# Designing a nanobody against a DUF3601 domain-containing protein

A glutamate sits among the isoleucines of a helix in our target, a DUF3601 domain-containing protein. It offers a binder two kinds of chemistry: a charged tip that accepts hydrogen bonds, and a short hydrocarbon stem that can lie against nonpolar side chains. All structures and binding outcomes here are computed, not measured.

Target sequence: MWEMITREFNGRHYHIEFLREYSTYDRHIDGAWIAILKIKRNKEIVFHYEYGKITDRMDDFDKIIYQEIVDTYNKL

Starting nanobody: ELQLVESGGGLVQAGGSLTVSCAASGFTFSSNNLGWSRQAPGKERELVAYIFASGNTFYEDTVKGRFTISRDNAKNTLYLQMNSLKPEDTAMYYCARLNVLNPGNNYWGQGTQVTVSG

A model of the two together, with the target as the first chain:
């Protein structure tokens, strides 16, 4: 199931897209439910996870977004 | 009733240290993410430090290595230790309960003033 979220945080505009799949899998985030996660800050992709392939340019505040997504959605 | 009460602000000379505190009540402190924000005159409020219920901490770039956020779940108290203070750190400091994904749950205290003189 695809989800899309937009948030304003500390003067930044975030666009977050992620895919949760029906079961856990080794190539999901932490071996759990999220298969694909993309975090865009303003116009820039700062994080992209896709079945184990990672592009990570996150600063500390971007990592707050990441951690809140994982804490909230990396479960069923 | 939910309350966040900041204390410990004051006047400090540049290069000095100060700890501000936040007493919390009215919610389950240990299960909530918390942060410190600051607002200088004529500027927007900015996040300074953030601490997850798990204990993970995150800092704004200009305070890394100088400021330390911590929590004492037994006392329902959030702390910000500020070292190597600069005039640029002069601001009202606000304790906050924050949830970035559910911002309607955000709550701020009234703030404590920190003034760093030259």
């Amino acid at each position: 199931m695809w989800e899309m979220i937009t948030r304003e945080f500390n003067g930044r505009h975030y666009h977050i897209e992620f895919l949760r799949e029906y079961s856990t899998y080794d190539r999901h985030i932490d071996g759990a439910w999220i298969a694909i996660l993309k975090i865009k800050r303003n116009k820039e992709i700062v994080f992209h996870y896709e079945y184990g392939k990672i592009t990570d340019r996150m600063d500390d505040f971007d990592k707050i977004i990441y951690q809140e997504i994982v804490d909230t959605y990396n479960k069923l | 009733e939910l309350q966040l009460v900041e204390s410990g602000g004051g006047l400090v000379q540049a290069g000095g240290s100060l700890t501000v505190s936040c007493a919390a009540s009215g919610f389950t402190f240990s299960s909530n993410n918390l942060g410190w924000s600051r607002q200088a005159p004529g500027k927007e409020r900015e996040l300074v430090a953030y601490i997850f219920a798990s204990g993970n901490t995150f800092y704004e770039d200009t305070v890394k290595g100088r400021f330390t956020i911590s929590r004492d779940n037994a006392k329902n108290t959030l702390y910000l230790q500020m070292n190597s203070l600069k005039p640029e750190d002069t601001a009202m400091y606000y304790c906050a309960r924050l949830n970035v994904l559910n911002p309607g749950n955000n709550y701020w205290g009234q703030g404590t003033q920190v003034t760093v003189s030259g």

Numbering is sequential along each chain and follows no antibody scheme. The glutamate is target Glu68, on a helix that also presents Phe61, Ile64, Ile65 and Ile69. A neighboring strand carries Ile5, Arg7 and Phe9.

In the starting model, binder Asn33 in CDR1 and Tyr50 in CDR2 hydrogen-bond to Glu68. Binder Phe52 and Phe58 lie along the helix, while Val100 and Leu101 of CDR3 bridge helix and strand. Each mutant is made from the running best, initially this design, and compared with it.

## V100F

The modeled complex suggests that V100F leaves binding about the same. Binder Val100 touches target Phe9, Ile65 and Glu68. The larger phenylalanine also reaches target Arg7, Tyr14 and Ile16, but binder Asn33 loses its hydrogen bond and Leu101 rearranges its contacts. Gains and losses may cancel, and Val100 stays.

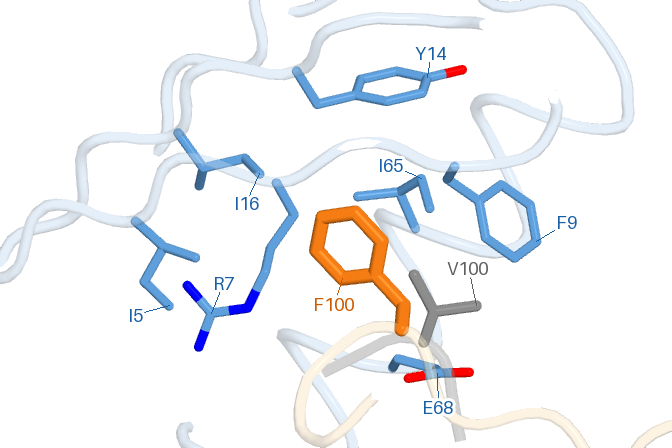
V100F, with the old side chain gray, the new one orange, and target residues including Phe9, Tyr14 and Ile16 blue. Here and below, any dashes link polar atoms that lie close in one sampled model; the discussion ignores those that don't recur across predictions.

## N33S/L98K/L101K

Once N33S/L98K/L101K is in the sequence, predicted affinity is far lower. All three original binder residues meet target Glu68, Leu98 only lightly, and the mutant cannot be placed reliably. Burying lysines where leucines were may be costly, though no single mutation can be blamed. The starting design remains the running best.

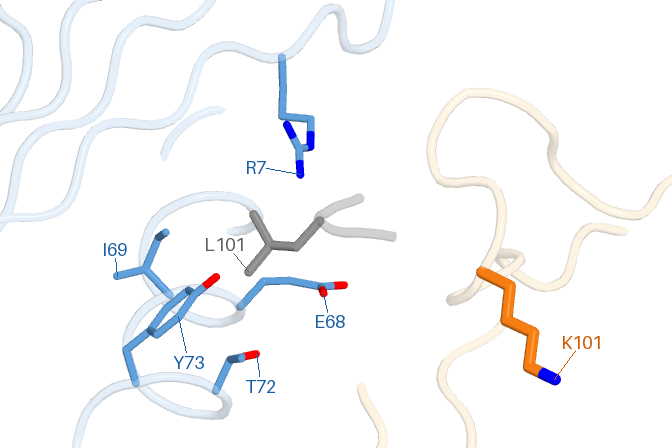
L101K laid onto the earlier design's pose, near target Arg7, Glu68 and Ile69.

## N33W

Carrying N33W, the modeled complex appears far less stable than the running best. Binder Asn33 hydrogen-bonds to target Glu68, whereas tryptophan yields no dependable binding geometry. V100F loses the same bond without penalty, so the likelier trouble is fitting a bulky indole beside the helix. Asn33 stays.

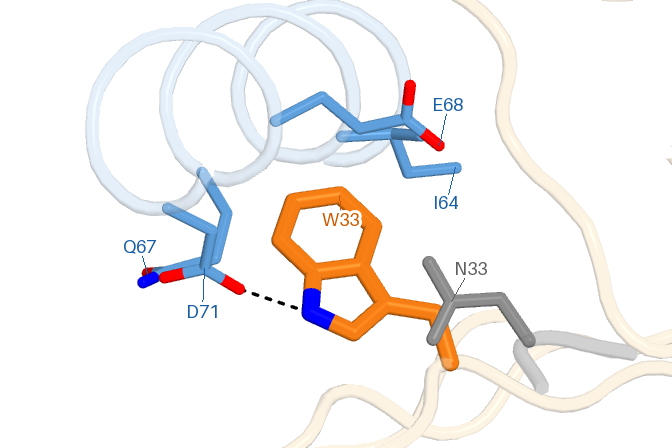
N33W beside target Ile64, Gln67, Glu68 and Asp71.

## N33L/F58Y/L101N

Under N33L/F58Y/L101N, the interface is predicted to become much weaker. Binder Asn33 gives up its polar group, Phe58 gains a hydroxyl near target Asp60 and Lys63, and Leu101 turns polar beside target Ile69. With no trustworthy model of the complex, we cannot separate these effects. None of the mutations is kept.

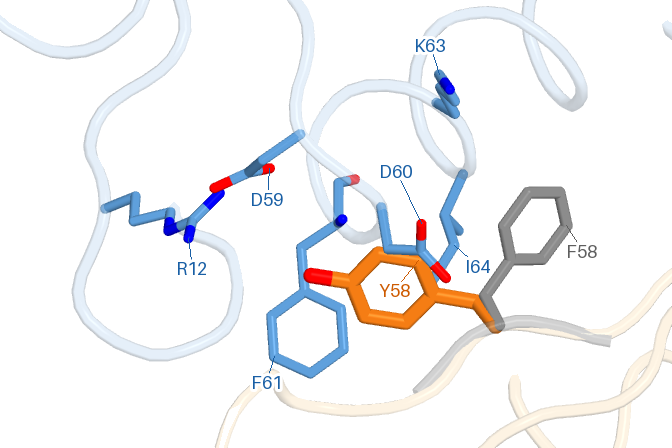
F58Y superimposed on the earlier design's pose, near target Asp60, Lys63 and Ile64.

## Y50F

In predicted binding, Y50F outperforms the running best. The binder ring still rests against target Ile64, but without its hydroxyl it cannot hydrogen-bond to Glu68. Binder Asn33 lets go of Glu68 too. Backbone hydrogen bonds now join binder Val100 to target Arg7 and Glu68, and binder Leu101 to Glu68.

A hydrogen bond has to repay the cost of stripping water from its partners, and the glutamate may be better served by CDR3. Y50F is carried forward.

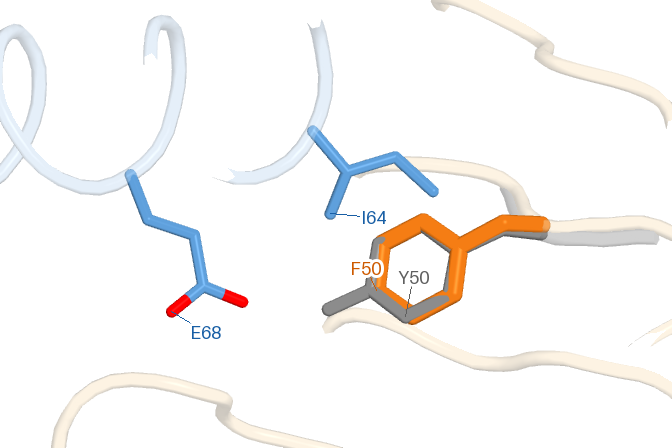
Y50F beside target Ile64 and Glu68.

## F50I

Relative to the running best, F50I greatly weakens the computed association. Binder Phe50 lies against target Ile64, while the isoleucine mutant has no convincing placement. Both side chains are nonpolar, which suggests that the ring's reach and flat shape matter. Phe50 stays.

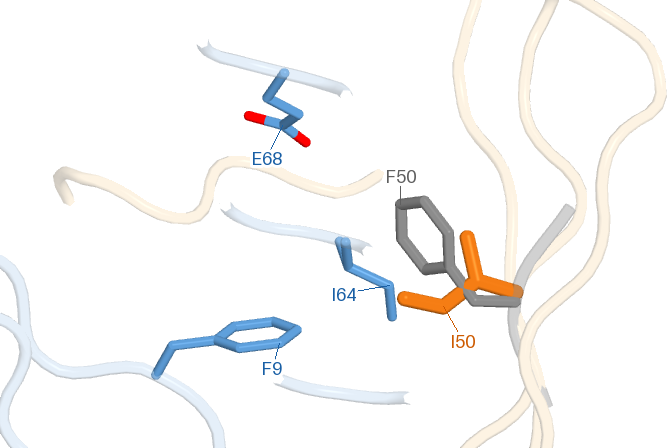
F50I laid onto the earlier design's pose, with target Phe9, Ile64 and Glu68.

## N105S

The model suggests that N105S makes little difference to binding. Neither asparagine nor serine at binder position 105 keeps a contact with the target, a reminder that a CDR3 residue need not belong to the interface. The mutation is not kept.

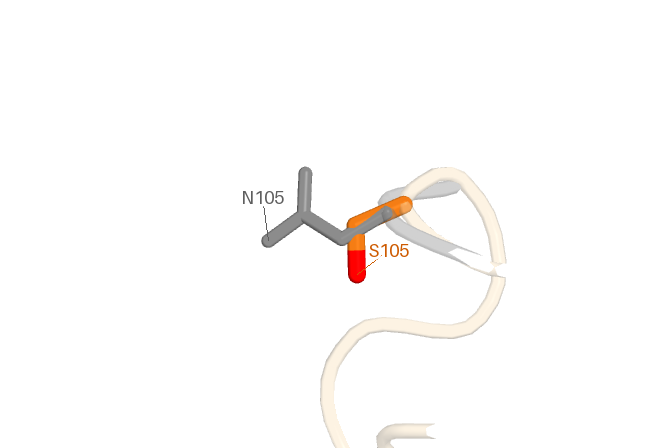
N105S, with no target residue close enough to draw.

## L101Y

With L101Y in the sequence, affinity is expected to be far lower. Binder Leu101 nestles among target Ile5, Glu68, Ile69 and Thr72, with backbone hydrogen bonds to Arg7 and Glu68. The mutant yields no reliable complex. A long, rigid ring with a polar tip probably fits this space poorly, and Leu101 stays.

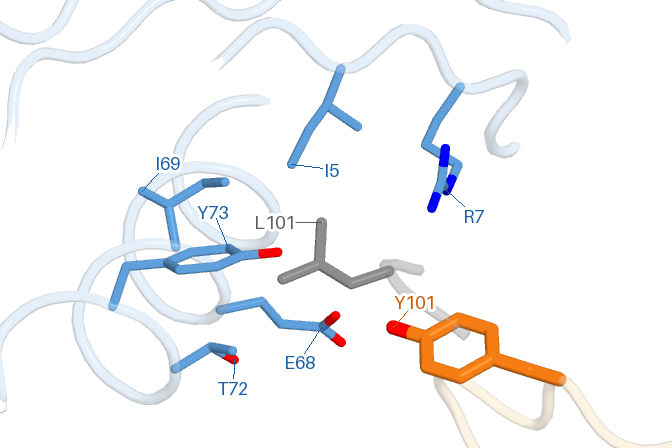
L101Y overlaid on the earlier design's pose, among target Ile5, Ile69, Thr72 and Tyr73.

## N99S

Carrying N99S, the predicted complex appears more stable than the running best. Binder Asn99 only grazes target Glu68, whereas serine hydrogen-bonds to it. Binder Leu47 also settles against target Asn10. The shorter side chain may put its donor in a better position to meet the carboxylate. N99S joins Y50F in the running best.

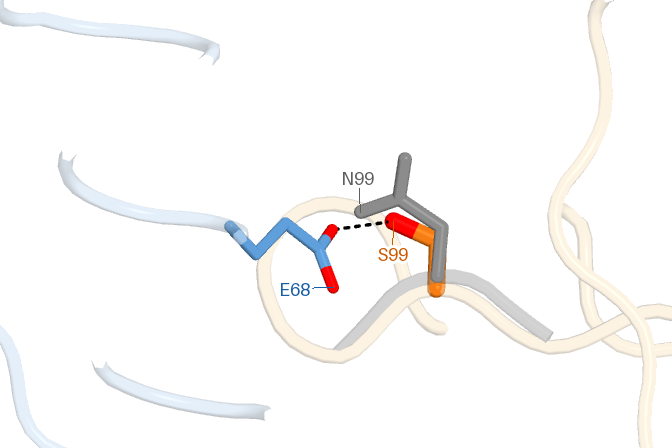
N99S beside target Glu68.

## F50Y/F52M/S99R

Under F50Y/F52M/S99R, the modeled interface becomes weaker. Binder Tyr50 regains its hydrogen bond to target Glu68. Binder Met52 keeps the phenylalanine's contacts with target Ile64 and Gln67 but loses Glu68, and binder Arg99 leans on Glu68 without serine's hydrogen bond.

Placing a positive charge near a glutamate evidently does not guarantee a salt bridge. Overwriting two favorable mutations could explain the decline, leaving methionine's own effect unknown. The set is dropped.

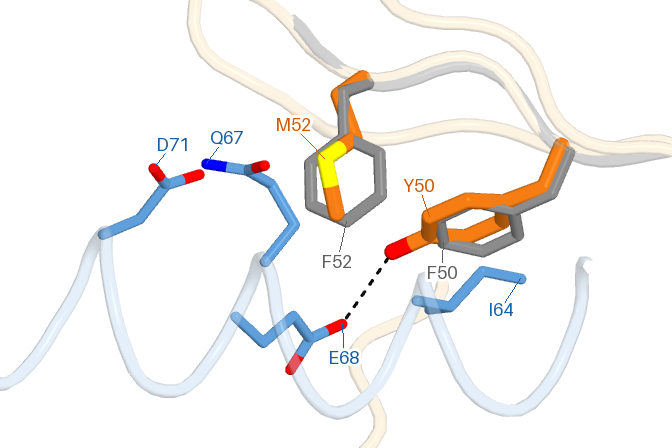
F52M and F50Y with target Ile64, Gln67, Glu68 and Asp71.

## F52N/F58D/L101R

The set F52N/F58D/L101R falls far short of the running best in predicted binding. It removes binder rings that cover target Ile64, and no credible binding arrangement emerges. In the previous geometry, binder Asp58 would sit near target Asp60, and binder Arg101 near target Arg7. Lost nonpolar surface and charge repulsion are both plausible causes. Nothing is carried forward.

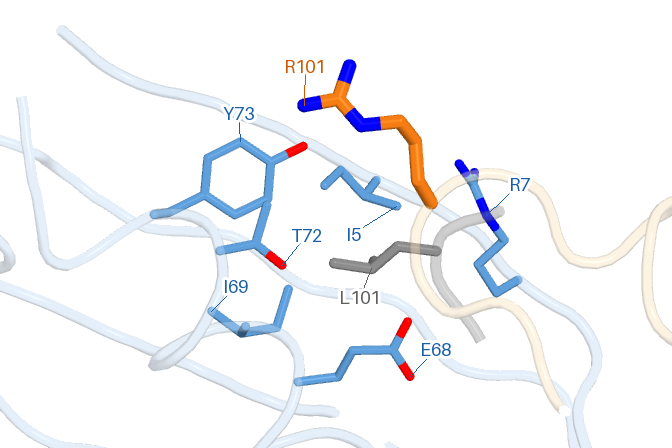
L101R laid onto the earlier design's pose, near target Ile5, Arg7, Glu68 and Ile69.

## A53S

Relative to the running best, A53S leaves the predicted association essentially unaltered. Binder position 53 makes no lasting target contact as alanine or serine, so the added hydroxyl finds no partner across the interface. The running best is unchanged.

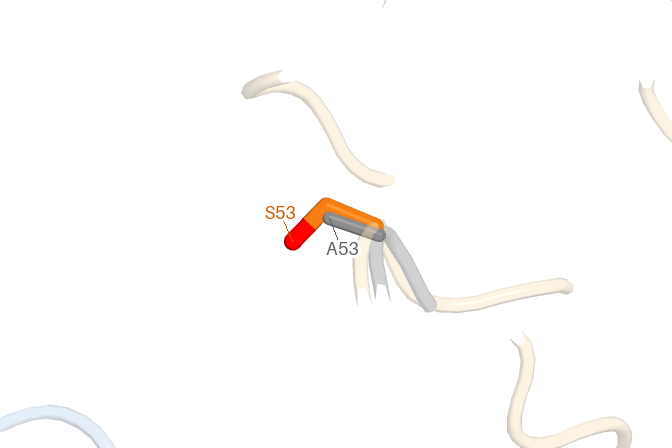
A53S, with no target residue near enough to show.

## N56T/V100K/L101N

Modeling suggests that N56T/V100K/L101N loosens binding severely. Binder Asn56 only brushes target Gln67, but Val100 and Leu101 cover a nonpolar patch including target Phe9, Ile65 and Ile69. The mutant's position on the target is uncertain. Charged and polar groups probably suit that patch badly, although their effects are not isolated. The set is discarded.

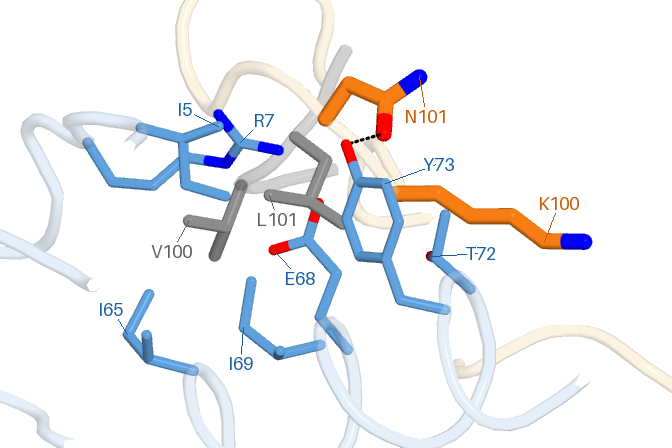
L101N and V100K with target Arg7, Ile65, Glu68 and Ile69.

## F58D/V100I/P103V

Once F58D/V100I/P103V is introduced, computed affinity is far lower, and there is no dependable complex to inspect. Aspartate replaces the binder ring beside target Asp60, Lys63 and Ile64. Isoleucine enlarges binder position 100 near target Phe9, and losing Pro103, which skims target Arg7, may make CDR3 more flexible. Any of these could contribute, and none is kept.

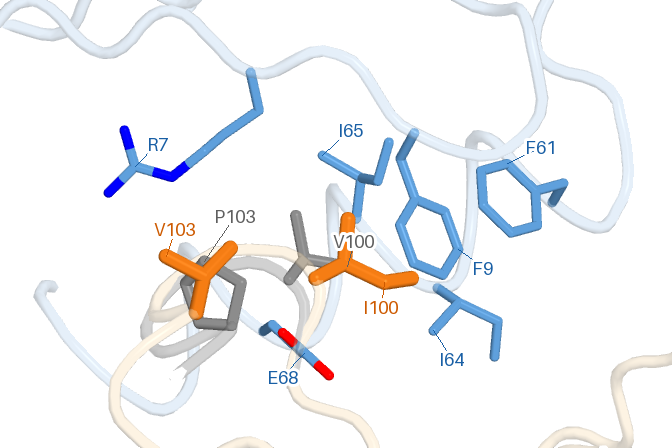
V100I and P103V near target Arg7, Phe9, Ile65 and Glu68.

## F52V/V100H/L101E

Carrying F52V/V100H/L101E, the complex is predicted to be much less stable. Binder Phe52 shrinks where it covered the helix, Val100 turns polar beside target Ile65, and Leu101 becomes acidic next to target Glu68. The model cannot settle on a placement, so poorer packing and repulsion remain inferences. The running best stands.

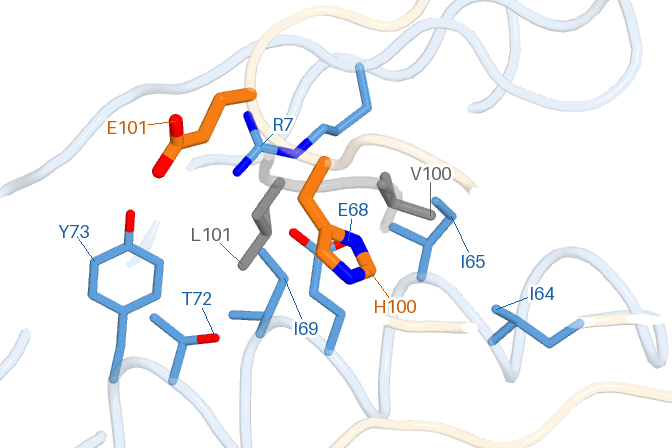
V100H and L101E with target Arg7, Ile65, Glu68 and Ile69.

## F50L/N56G/F58W

Under F50L/N56G/F58W, the computed interface becomes far weaker. Binder Leu50 only skims target Phe61 and Ile64, and Gly56 loses a faint contact with target Gln67. Binder Trp58 keeps target Asp60 but trades Lys63 and Ile64 for Phe61.

The losses spread: binder Phe52 leaves target Gln67 and Glu68, and the backbone hydrogen bond between binder Leu47 and target Asn10 disappears. Together the mutations seem to unseat CDR2 from the helix, and they are dropped.

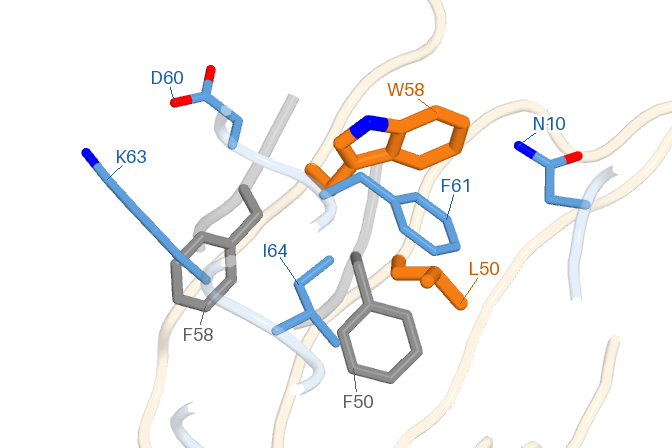
F58W and F50L with target Asp60, Phe61, Lys63 and Ile64.

## L34F/F52M/A53S

The set L34F/F52M/A53S surpasses the running best in predicted binding. Binder Met52 retains the phenylalanine's contacts with target Gln67 and Glu68 but gives up Ile64. Binder positions 34 and 53 have no persistent target contact before or after, and Ser99 loses its hydrogen bond to Glu68.

These contacts do not explain the gain. A53S alone is about neutral and the other two are not tested alone, so no one mutation earns the credit. All three are carried forward.

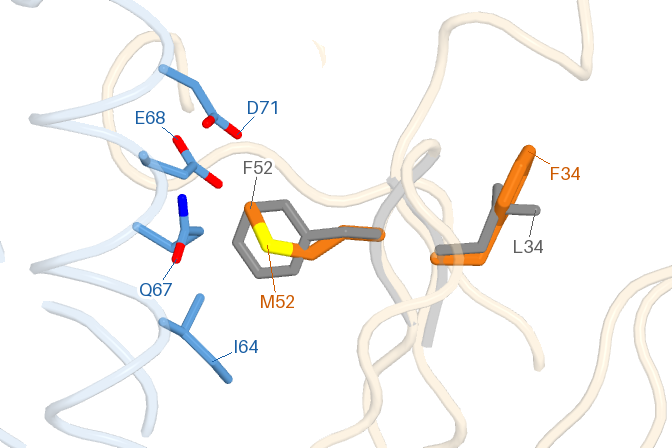
F52M and L34F with target Ile64, Gln67, Glu68 and Asp71.

## F58Y

Relative to the running best, F58Y hardly alters the modeled association. Binder Tyr58 meets target Asp60, Lys63 and Ile64 as phenylalanine does, and binder Met52 picks up Ile64. This tolerance suggests that N33L/F58Y/L101N suffers mainly from its other mutations, although the background differs. Phe58 stays.

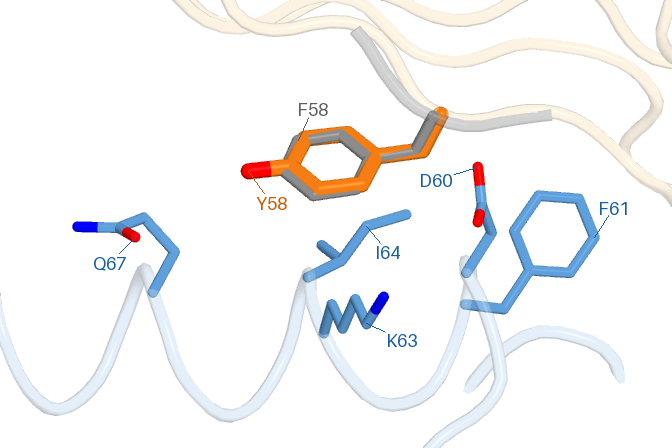
F58Y beside target Asp60, Lys63 and Ile64.

## The overall best design

The overall best carries L34F/Y50F/F52M/A53S/N99S. It is predicted to bind far better than the starting nanobody, and its interface is modeled with confidence.

Final sequence: ELQLVESGGGLVQAGGSLTVSCAASGFTFSSNNFGWSRQAPGKERELVAFIMSSGNTFYEDTVKGRFTISRDNAKNTLYLQMNSLKPEDTAMYYCARLSVLNPGNNYWGQGTQVTVSG

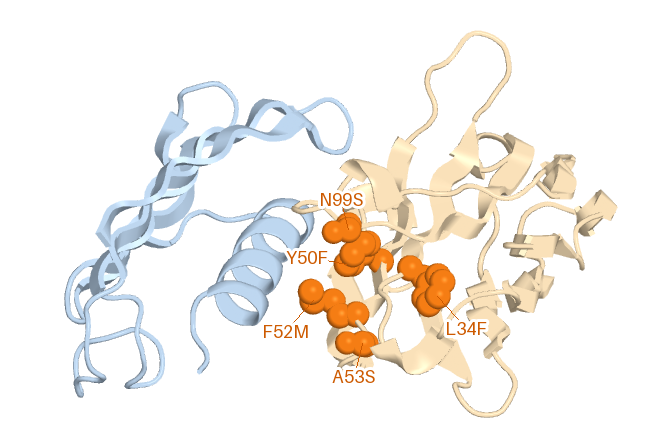
The whole final complex, with the target pale blue, the binder pale orange and the side chains that differ from the start as orange spheres.

## What this target wants from a binder

The predictions favor nonpolar side chains at binder positions 100 and 101, between the target's helix and strand, with backbone hydrogen bonds to target Arg7 and Glu68. Valine suits position 100, and phenylalanine is tolerated in the starting design. Leucine is the safe choice at 101: every mutant replacing it fares far worse, though only tyrosine is tested alone.

Along the helix, the models prefer phenylalanine at binder position 50, against target Ile64, and phenylalanine or tyrosine at 58. Position 52 accommodates phenylalanine or, together with Phe34 and Ser53, methionine. Near target Glu68, small polar binder residues are favored, namely Asn33 and Ser99, even though neither hydrogen-bonds to it in the final model.

The framework also contributes contacts, all untested by mutation. Binder Leu47 covers target Phe9, Asn10 and Phe61, and binder Lys64 forms a salt bridge with target Asp60.

The predictions argue against a bulky ring at binder position 33, aliphatic replacements at 50, and combinations that put charged or strongly polar side chains at 58, 100 or 101. They favor a well-fitted nonpolar surface around target Glu68, with the CDR3 backbone supplying its hydrogen bonds.